Mutating a minibinder against a bacterial acyltransferase

The target is a bacterial acyltransferase, or possibly one domain of it: MNDTYSEITKLLEELRIKKKEEFNRKVPIGDLLTERHENARKLGFGEGTTCYDNVHIIGDVKIGKHTYIGPNVYIDGTGGLEIGDYCSIGAGVQIYTHNSLMWALTLGKEPYERMPVKIGSGVYICPNTIIAMGVTIGDQCVIGSLSLVTRSIPPRSKAWGSPARVMGTIDDYFSEKLTEPVHE

The starting binder has 93 residues: GRVPTNFTDEQIQEIGQAGVDGVLDKIEQTINLSKKRTEAEKAAIFADAKVKLEVVRQEYLAAQDNADLTVDDVIVDFAEKMYAVWDEVNALL

Here is the predicted structure of the unmutated complex.
């Protein structure tokens, strides 16, 4: 604990200074000691995916390419979870694929229930949203912050609230047709 | 006319089919967890849900031919009708 402790403490201080100088960030020790692409690669996620060290992951989880997994995300894959490519999973998002409601209410007489979650590609999930078990979120959806998603969402939708409701499509984000050369 | 949209006809079909499939998937799994229903009742509930969701999907497609609607109007109505089918199933379980 003597010189080894001092060497570790000195290294951590150097890493803190470097992170502050290069990125203007003050981050937890795990983010100082790890690299986000490598975190995702070690977990078997697709090429270009990044994952903070403080993401909690359990069970069978498949995550595609070029997906951002924000800090403090909780991912329960015990009932099966798939997330596609080019997704953004905001800080503090929680994804569940099981629940223990009946187990608790029956004092252990009923088992845990499990249902898979499937999230498509190009999905943007804003921070602190909760995804309930059994939900499918289609490709290219935007889910607002602090939402509770208990029902499957069709592709190319915007949804938010607790419980979340579909509020529209992403069509207006693709206004290129509205900006075509206008002799009109 | 038709609803003004940047979506292709193929994308409109995909949204409809994938939307129904996602709701059906959760419906099926929820039915399978029911302890109050026999296997015959579960099969009948699921078969009825499939028929109703196909009607909802066809209404979604037909709504594309109403130029007075926006794409947001159409998707909101589609989602709410699918969720009504979900609510009916849940009430039986």
């Amino acid at each position: 604990m003597n010189d080894t402790y001092s060497e570790i403490t000195k290294l951590l201080e150097e890493l803190r200074i470097k992170k502050k100088e290069e990125f203007n960030r003050k981050v937890p020790i795990g983010d100082l000691l790890t690299e986000r692409h490598e975190n995702a690669r070690k977990l078997g996620f697709g090429e270009g995916t990044t994952c903070y060290d403080n993401v909690h992951i359990i069970g069978d989880v498949k995550i595609g390419k070029h997906t951002y997994i924000g800090p403090n995300v909780y991912i329960d894959g015990t009932g099966g979870l798939e997330i596609g490519d080019y997704c953004s999973i905001g800080a503090g998002v929680q994804i569940y694929t099981h629940n223990s409601l009946m187990w608790a209410l029956t004092l252990g007489k009923e088992p845990y229930e499990r249902m898979p979650v499937k999230i498509g590609s190009g999905v943007y999930i804003c921070p602190n949203t909760i995804i309930a078990m059994g939900v499918t979120i289609g490709d290219q959806c935007v889910i607002g912050s602090l939402s509770l998603v208990t029902r499957s969402i069709p592709p190319r939708s915007k949804a938010w609230g607790s419980p979340a409701r579909v509020m529209g499509t992403i069509d207006d984000y693709f206004s290129e047709k509205l900006t075509e050369p206008v002799h009109e | 006319g038709r609803v003004p949209t940047n979506f292709t006809d193929e994308q409109i079909q995909e949204i409809g089919q994938a939307g129904v499939d996602g709701v059906l998937d959760k419906i099926e799994q929820t039915i399978n967890l029911s302890k109050k229903r026999t296997e015959a009742e579960k099969a009948a509930i699921f078969a009825d849900a499939k028929v109703k969701l196909e009607v909802v999907r066809q209404e979604y497609l037909a709504a594309q031919d109403n130029a007075d609607l926006t794409v947001d109007d159409v998707i909101v109505d589609f989602a709410e009708k699918m969720y009504a089918v979900w609510d009916e199933v849940n009430a039986l379980l």

The site centers on the target's Arg151 to Arg156 loop and its Arg165 to Asp171 stretch, where prolines and a valine lie among charged side chains. The binder covers it with helices 1 and 3, while its N-terminal loop reaches target Asp171. Every structure and binding outcome here is computed, not measured. Each variant is made from the working design, the best so far.

Is binding better or worse with methionine in place of the binder's Leu53 and aspartate in place of Glu80? Better, by prediction, and both mutations enter the working design. On helix 3, the shorter Asp80 keeps the salt bridge to target Arg165. Position 53, on helix 2, has no stable contact with the target either way, and binder Lys35 stops packing against target Glu110. These contacts do not explain the gain.

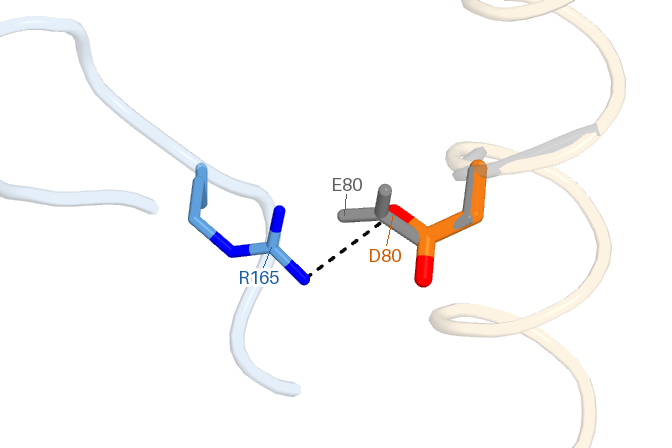
Aspartate in place of Glu80 near target Arg165, with the old side chain gray, the new one orange and the target blue. In every panel, a dashed line is a polar contact in that particular model; the text follows the consensus of the predictions, so the two can differ.

Do tyrosine in place of Phe7 and arginine in place of Gln11 weaken the binder's hold? Yes, the predicted hold is far weaker. Phe7, in the N-terminal loop, lies against target Arg156, Thr169, Ile170 and Asp171, and Gln11 on helix 1 also meets Arg156. The variant cannot be placed reliably, so repulsion between the two arginines is only a possible cause.

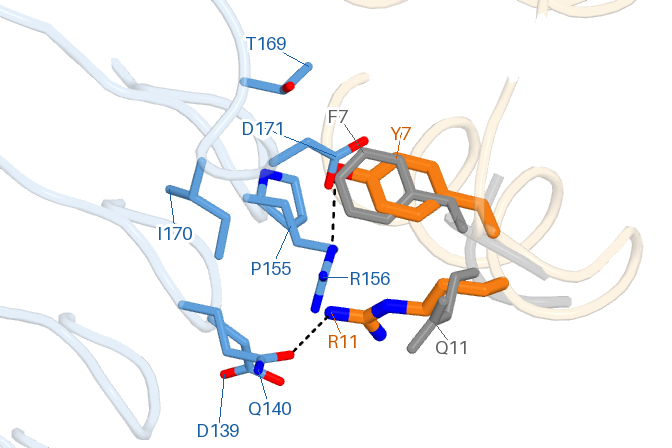
Tyrosine in place of Phe7 and arginine in place of Gln11, near target Arg156, Thr169 and Asp171.

Assuming a variant with tyrosine in place of Phe7 and glutamate in place of Leu33 were built, would it beat the working design? Probably not; it is predicted to fall far short. Tyr7 keeps target Arg156 and Thr169 but loses Ile170 and Asp171, and binder Thr5 and Asn6 lose their hydrogen bonds to Asp171. On helix 1, Leu33 rests against target Glu113 and Met115; glutamate still reaches the methionine but brings like charges together. Either the loosened loop or the repulsion could be responsible.

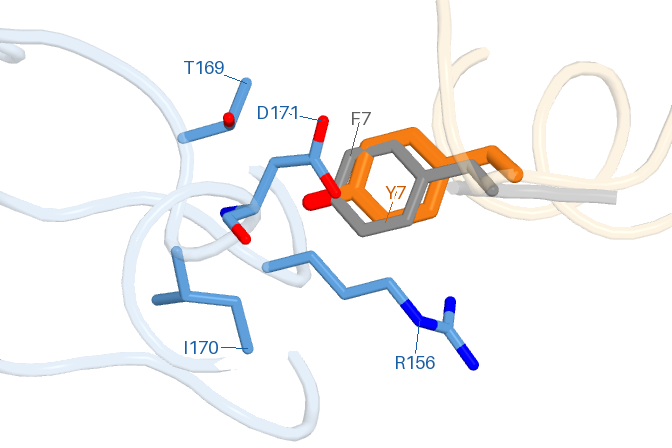
Tyrosine in place of Phe7, near target Arg156, Thr169, Ile170 and Asp171.

What is the outcome of tyrosine in place of both Ile15 and Phe78? A large reduction in predicted binding. Tyr15 on helix 1 meets target Pro155 and Arg156 as isoleucine does, while Tyr78 on helix 3 gives up a glancing contact with target Pro154. Binder Asn6 loses its backbone hydrogen bond to target Asp171, and Phe7 leaves target Thr169 and Ile170, suggesting that added bulk displaces the binder's loop.

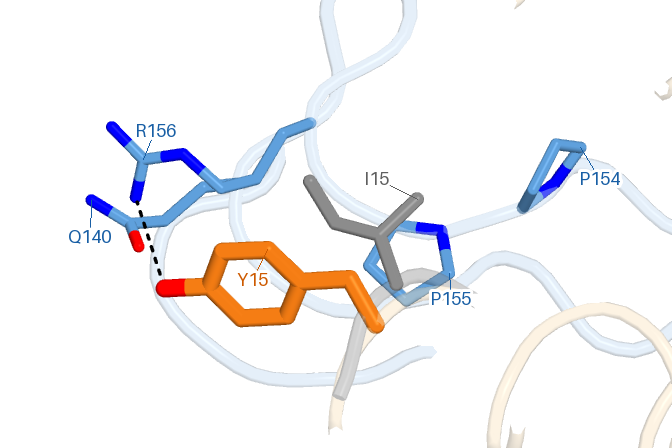
Tyrosine in place of Ile15, near target Pro154, Pro155 and Arg156.

Do glutamate in place of Gly19 and leucine in place of Asp80 leave binding better or worse? Far worse, as modelled, with no dependable bound arrangement. Gly19 on helix 1 just grazes target Pro154 and Pro155, where a charged side chain may not fit, and leucine cannot replace Asp80's salt bridge to target Arg165. Either could matter.

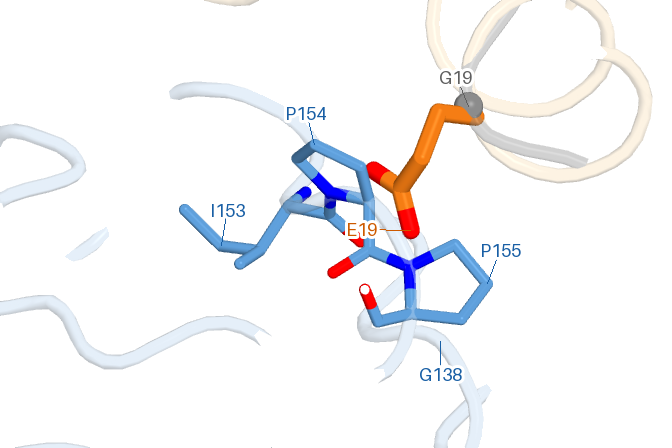
Glutamate in place of Gly19, laid onto the earlier design's pose near target Pro154 and Pro155.

Is the hold reduced by isoleucine in place of Val71 and glutamate in place of Trp86? No, it is predicted to become firmer, and both helix 3 mutations join the working design. Ile71 sits against target Thr169 and Asp171, as valine does. Whereas Trp86 has no lasting target contact, Glu86 lies along target Arg151 and forms a salt bridge with it. Binder Tyr83 gains a backbone hydrogen bond to that arginine, and Lys26 trades a hydrogen bond to target Met133 for packing against Val135. The new charge pair is a plausible cause, though neither mutation is tested alone.

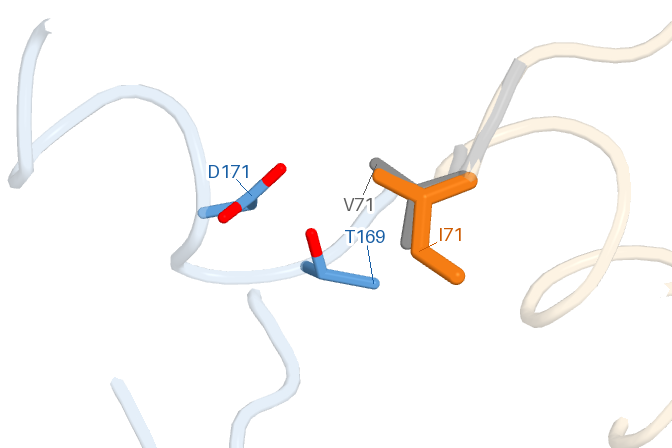
Isoleucine in place of Val71, near target Thr169 and Asp171.

If built, would a variant with lysine in place of Gly22 and serine in place of Asp80 outdo the working design? Probably not; its computed binding is worse. Lys22 on helix 1 keeps the backbone hydrogen bond to target Ser152 and adds contact with Thr136, Ile137 and Gly138. Ser80, however, loses the salt bridge to target Arg165, while binder Asn6 and Met82 let go of target Phe174 and Pro154, respectively. The losses seem to outweigh the added packing.

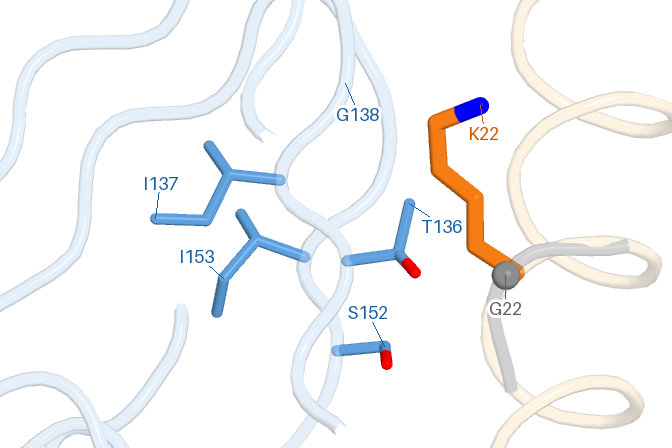
Lysine in place of Gly22, near target Thr136, Ile137, Gly138 and Ser152.

What comes of lysine in place of Phe7 and glutamine in place of Tyr83? Predicted binding drops sharply. Lys7 forms a salt bridge with target Asp171, but sits near the like-charged Arg156 and abandons Thr169 and Ile170. Binder Thr5 and Asn6 lose their hydrogen bonds to the target. On helix 3, Gln83 still engages target Arg151 but lacks tyrosine's bond to the Ser152 backbone. One new salt bridge apparently cannot repay all this.

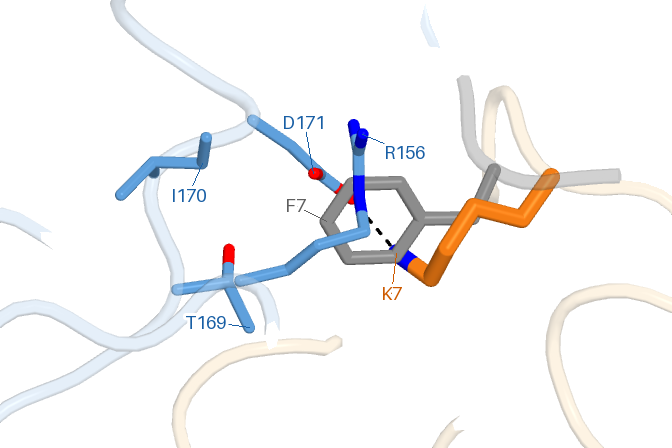
Lysine in place of Phe7, near target Arg156 and Asp171.

Does the binder fare better or worse with phenylalanine in place of Thr5 and glutamine in place of Val23? Much worse, the prediction says. Phe5 exchanges threonine's hydrogen bond to target Asp171 for packing against Arg156, Asp171 and Phe174. Gln23 on helix 1 turns a faint contact with target Ser152 into packing and a hydrogen bond. Yet binder Asn6 loses its bonds to target Asp171 and Phe174, and Phe7 loses target Ile170, again suggesting an unseated loop.

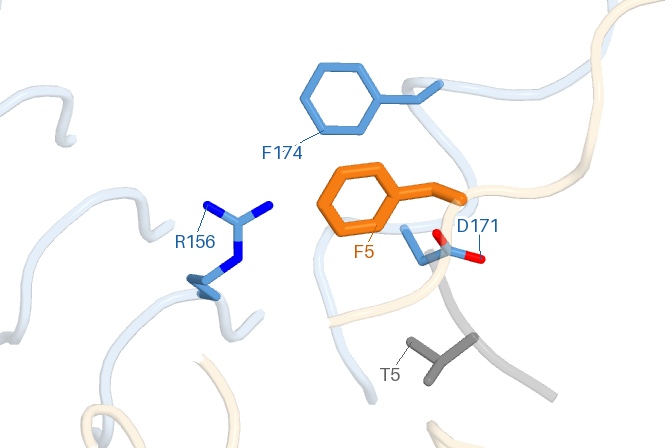
Phenylalanine in place of Thr5 near target Arg156, Asp171 and Phe174, with the old binder laid onto the new pose.

Do glutamine in place of Phe7 and tryptophan in place of Tyr83 loosen the hold? No, the modelled hold is about the same, and the working design stays. Gln7 only brushes the patch that phenylalanine covers, and binder Asn6 loses its bond to target Phe174 but keeps the one to Asp171. Trp83 retains tyrosine's hydrogen bonds and spreads onto target Ile153, Arg165 and Val166. A gain there may offset a loss in the loop.

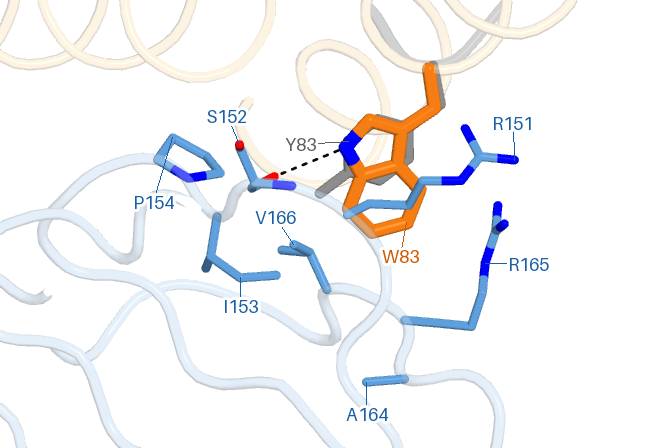
Tryptophan in place of Tyr83, near target Arg151, Ile153, Arg165 and Val166.

Would a binder built with tryptophan in place of Asn6 and phenylalanine in place of Ala18 come out ahead? Probably not; it is predicted to be even with the working design, and is not kept. Trp6 packs against target Phe174 instead of hydrogen bonding to it, and preserves the backbone bond to Asp171, which needs no particular side chain. Phe18 on helix 1 meets target Pro155, just as alanine does.

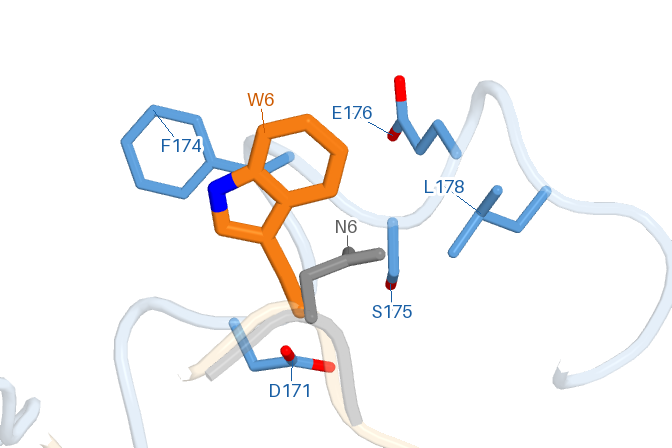
Tryptophan in place of Asn6, near target Asp171 and Phe174.

What happens with aspartate in place of Ile75 and lysine in place of Glu86? Computed binding falls steeply, and the binder's placement becomes uncertain. Ile75 on helix 3 nestles among target Pro154, Val166, Gly168 and Thr169, where burying a charge is probably costly. Lys86 would also face target Arg151 with a like charge instead of a salt bridge.

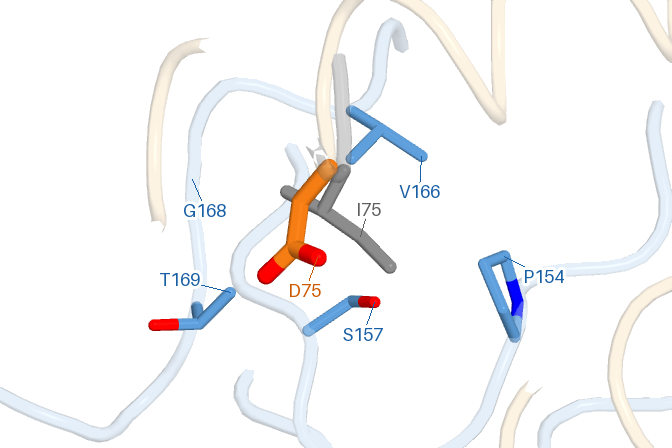
Aspartate in place of Ile75, laid onto the earlier design's pose near target Pro154, Val166 and Thr169.

Is binding stronger or weaker with tyrosine in place of Lys26 and threonine in place of Ile71? Neither; predicted binding is about equal, so nothing is carried forward. Tyr26 on helix 1 stays against target Gly134 and Val135, losing a hydrogen bond to Thr150 but reaching Met115. Thr71 keeps isoleucine's packing partners and hydrogen bonds to target Thr169, while binder Asp72 loses a bond to that residue. The exchanges may cancel.

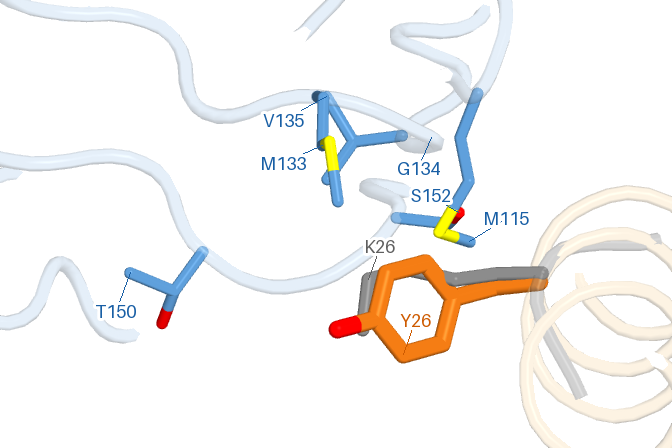
Tyrosine in place of Lys26, near target Met115, Gly134, Val135 and Thr150.

Does the hold suffer with glutamate in place of both Gln11 and Ile71? No, it is expected to be much the same, and the working design stands. Glu11 adds a salt bridge to target Arg156. Glu71 stays on target Thr169 but leaves the similarly charged Asp171, and binder Asp72 loses a hydrogen bond to Thr169. Gain and loss plausibly balance.

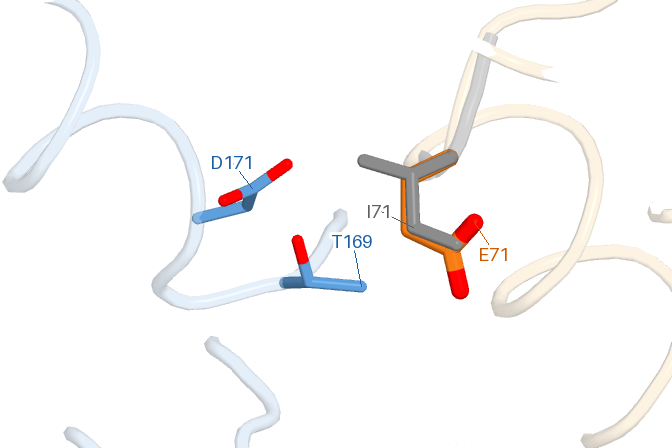
Glutamate in place of Ile71, near target Thr169 and Asp171.

What is the effect of leucine in place of Asp25 and alanine in place of Gln64? No meaningful shift is predicted, and neither is adopted. Position 25 on helix 1 only skims target Thr136 with either side chain, and position 64 on helix 2 has no consistent target contact. Binder Glu14 gains a salt bridge to target Arg156, without evident benefit.

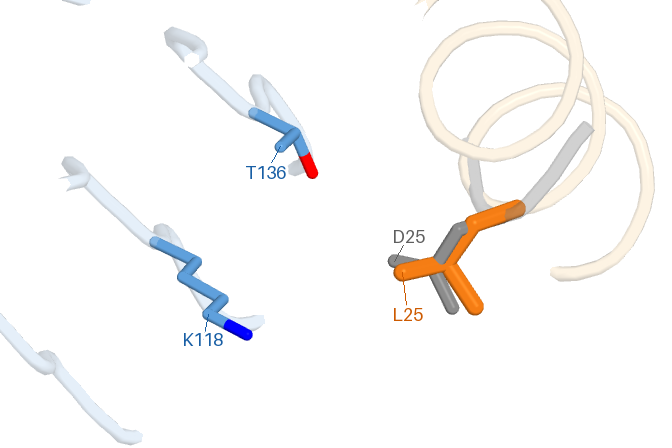
Leucine in place of Asp25, near target Lys118 and Thr136.

The best design overall carries Met53, Ile71, Asp80 and Glu86, and is predicted to bind far better than the start, with a confidently modelled interface: GRVPTNFTDEQIQEIGQAGVDGVLDKIEQTINLSKKRTEAEKAAIFADAKVKMEVVRQEYLAAQDNADLTIDDVIVDFADKMYAVEDEVNALL

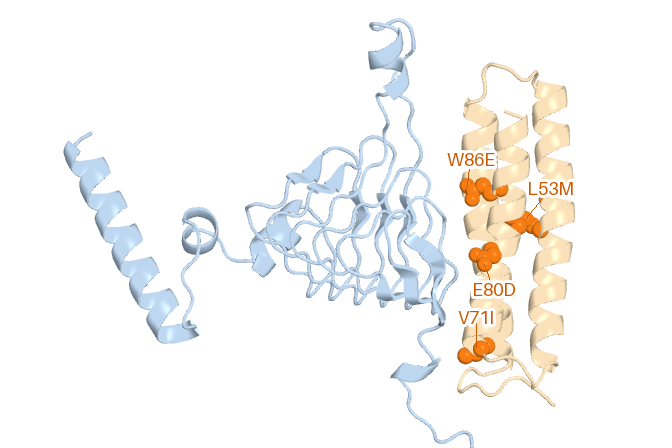
The final complex, with the target pale blue, the binder pale orange and side chains that differ from the start as orange spheres.

What does this target want from a binder? On helix 3, the predictions favor acidic side chains facing the target's arginines: Asp80 for Arg165, and Glu86 and Asp87 for Arg151. They also favor nonpolar Ile75 against target Pro154 and Val166, and an aromatic residue at binder position 83 that can hydrogen bond to target Ser152. Binder position 71 appears tolerant. Because the mutations come in pairs, each of these preferences is an inference.

In the binder's N-terminal loop, the predictions favor Thr5, Phe7 and especially the backbone hydrogen bond from position 6 to target Asp171, whose loss repeatedly accompanies a large decline. They argue against tyrosine or lysine at binder position 7, added bulk at 5, 15 or 19, a charge at 75, removing the acid at 80, and like charges beside target Glu113, Arg151 or Arg156.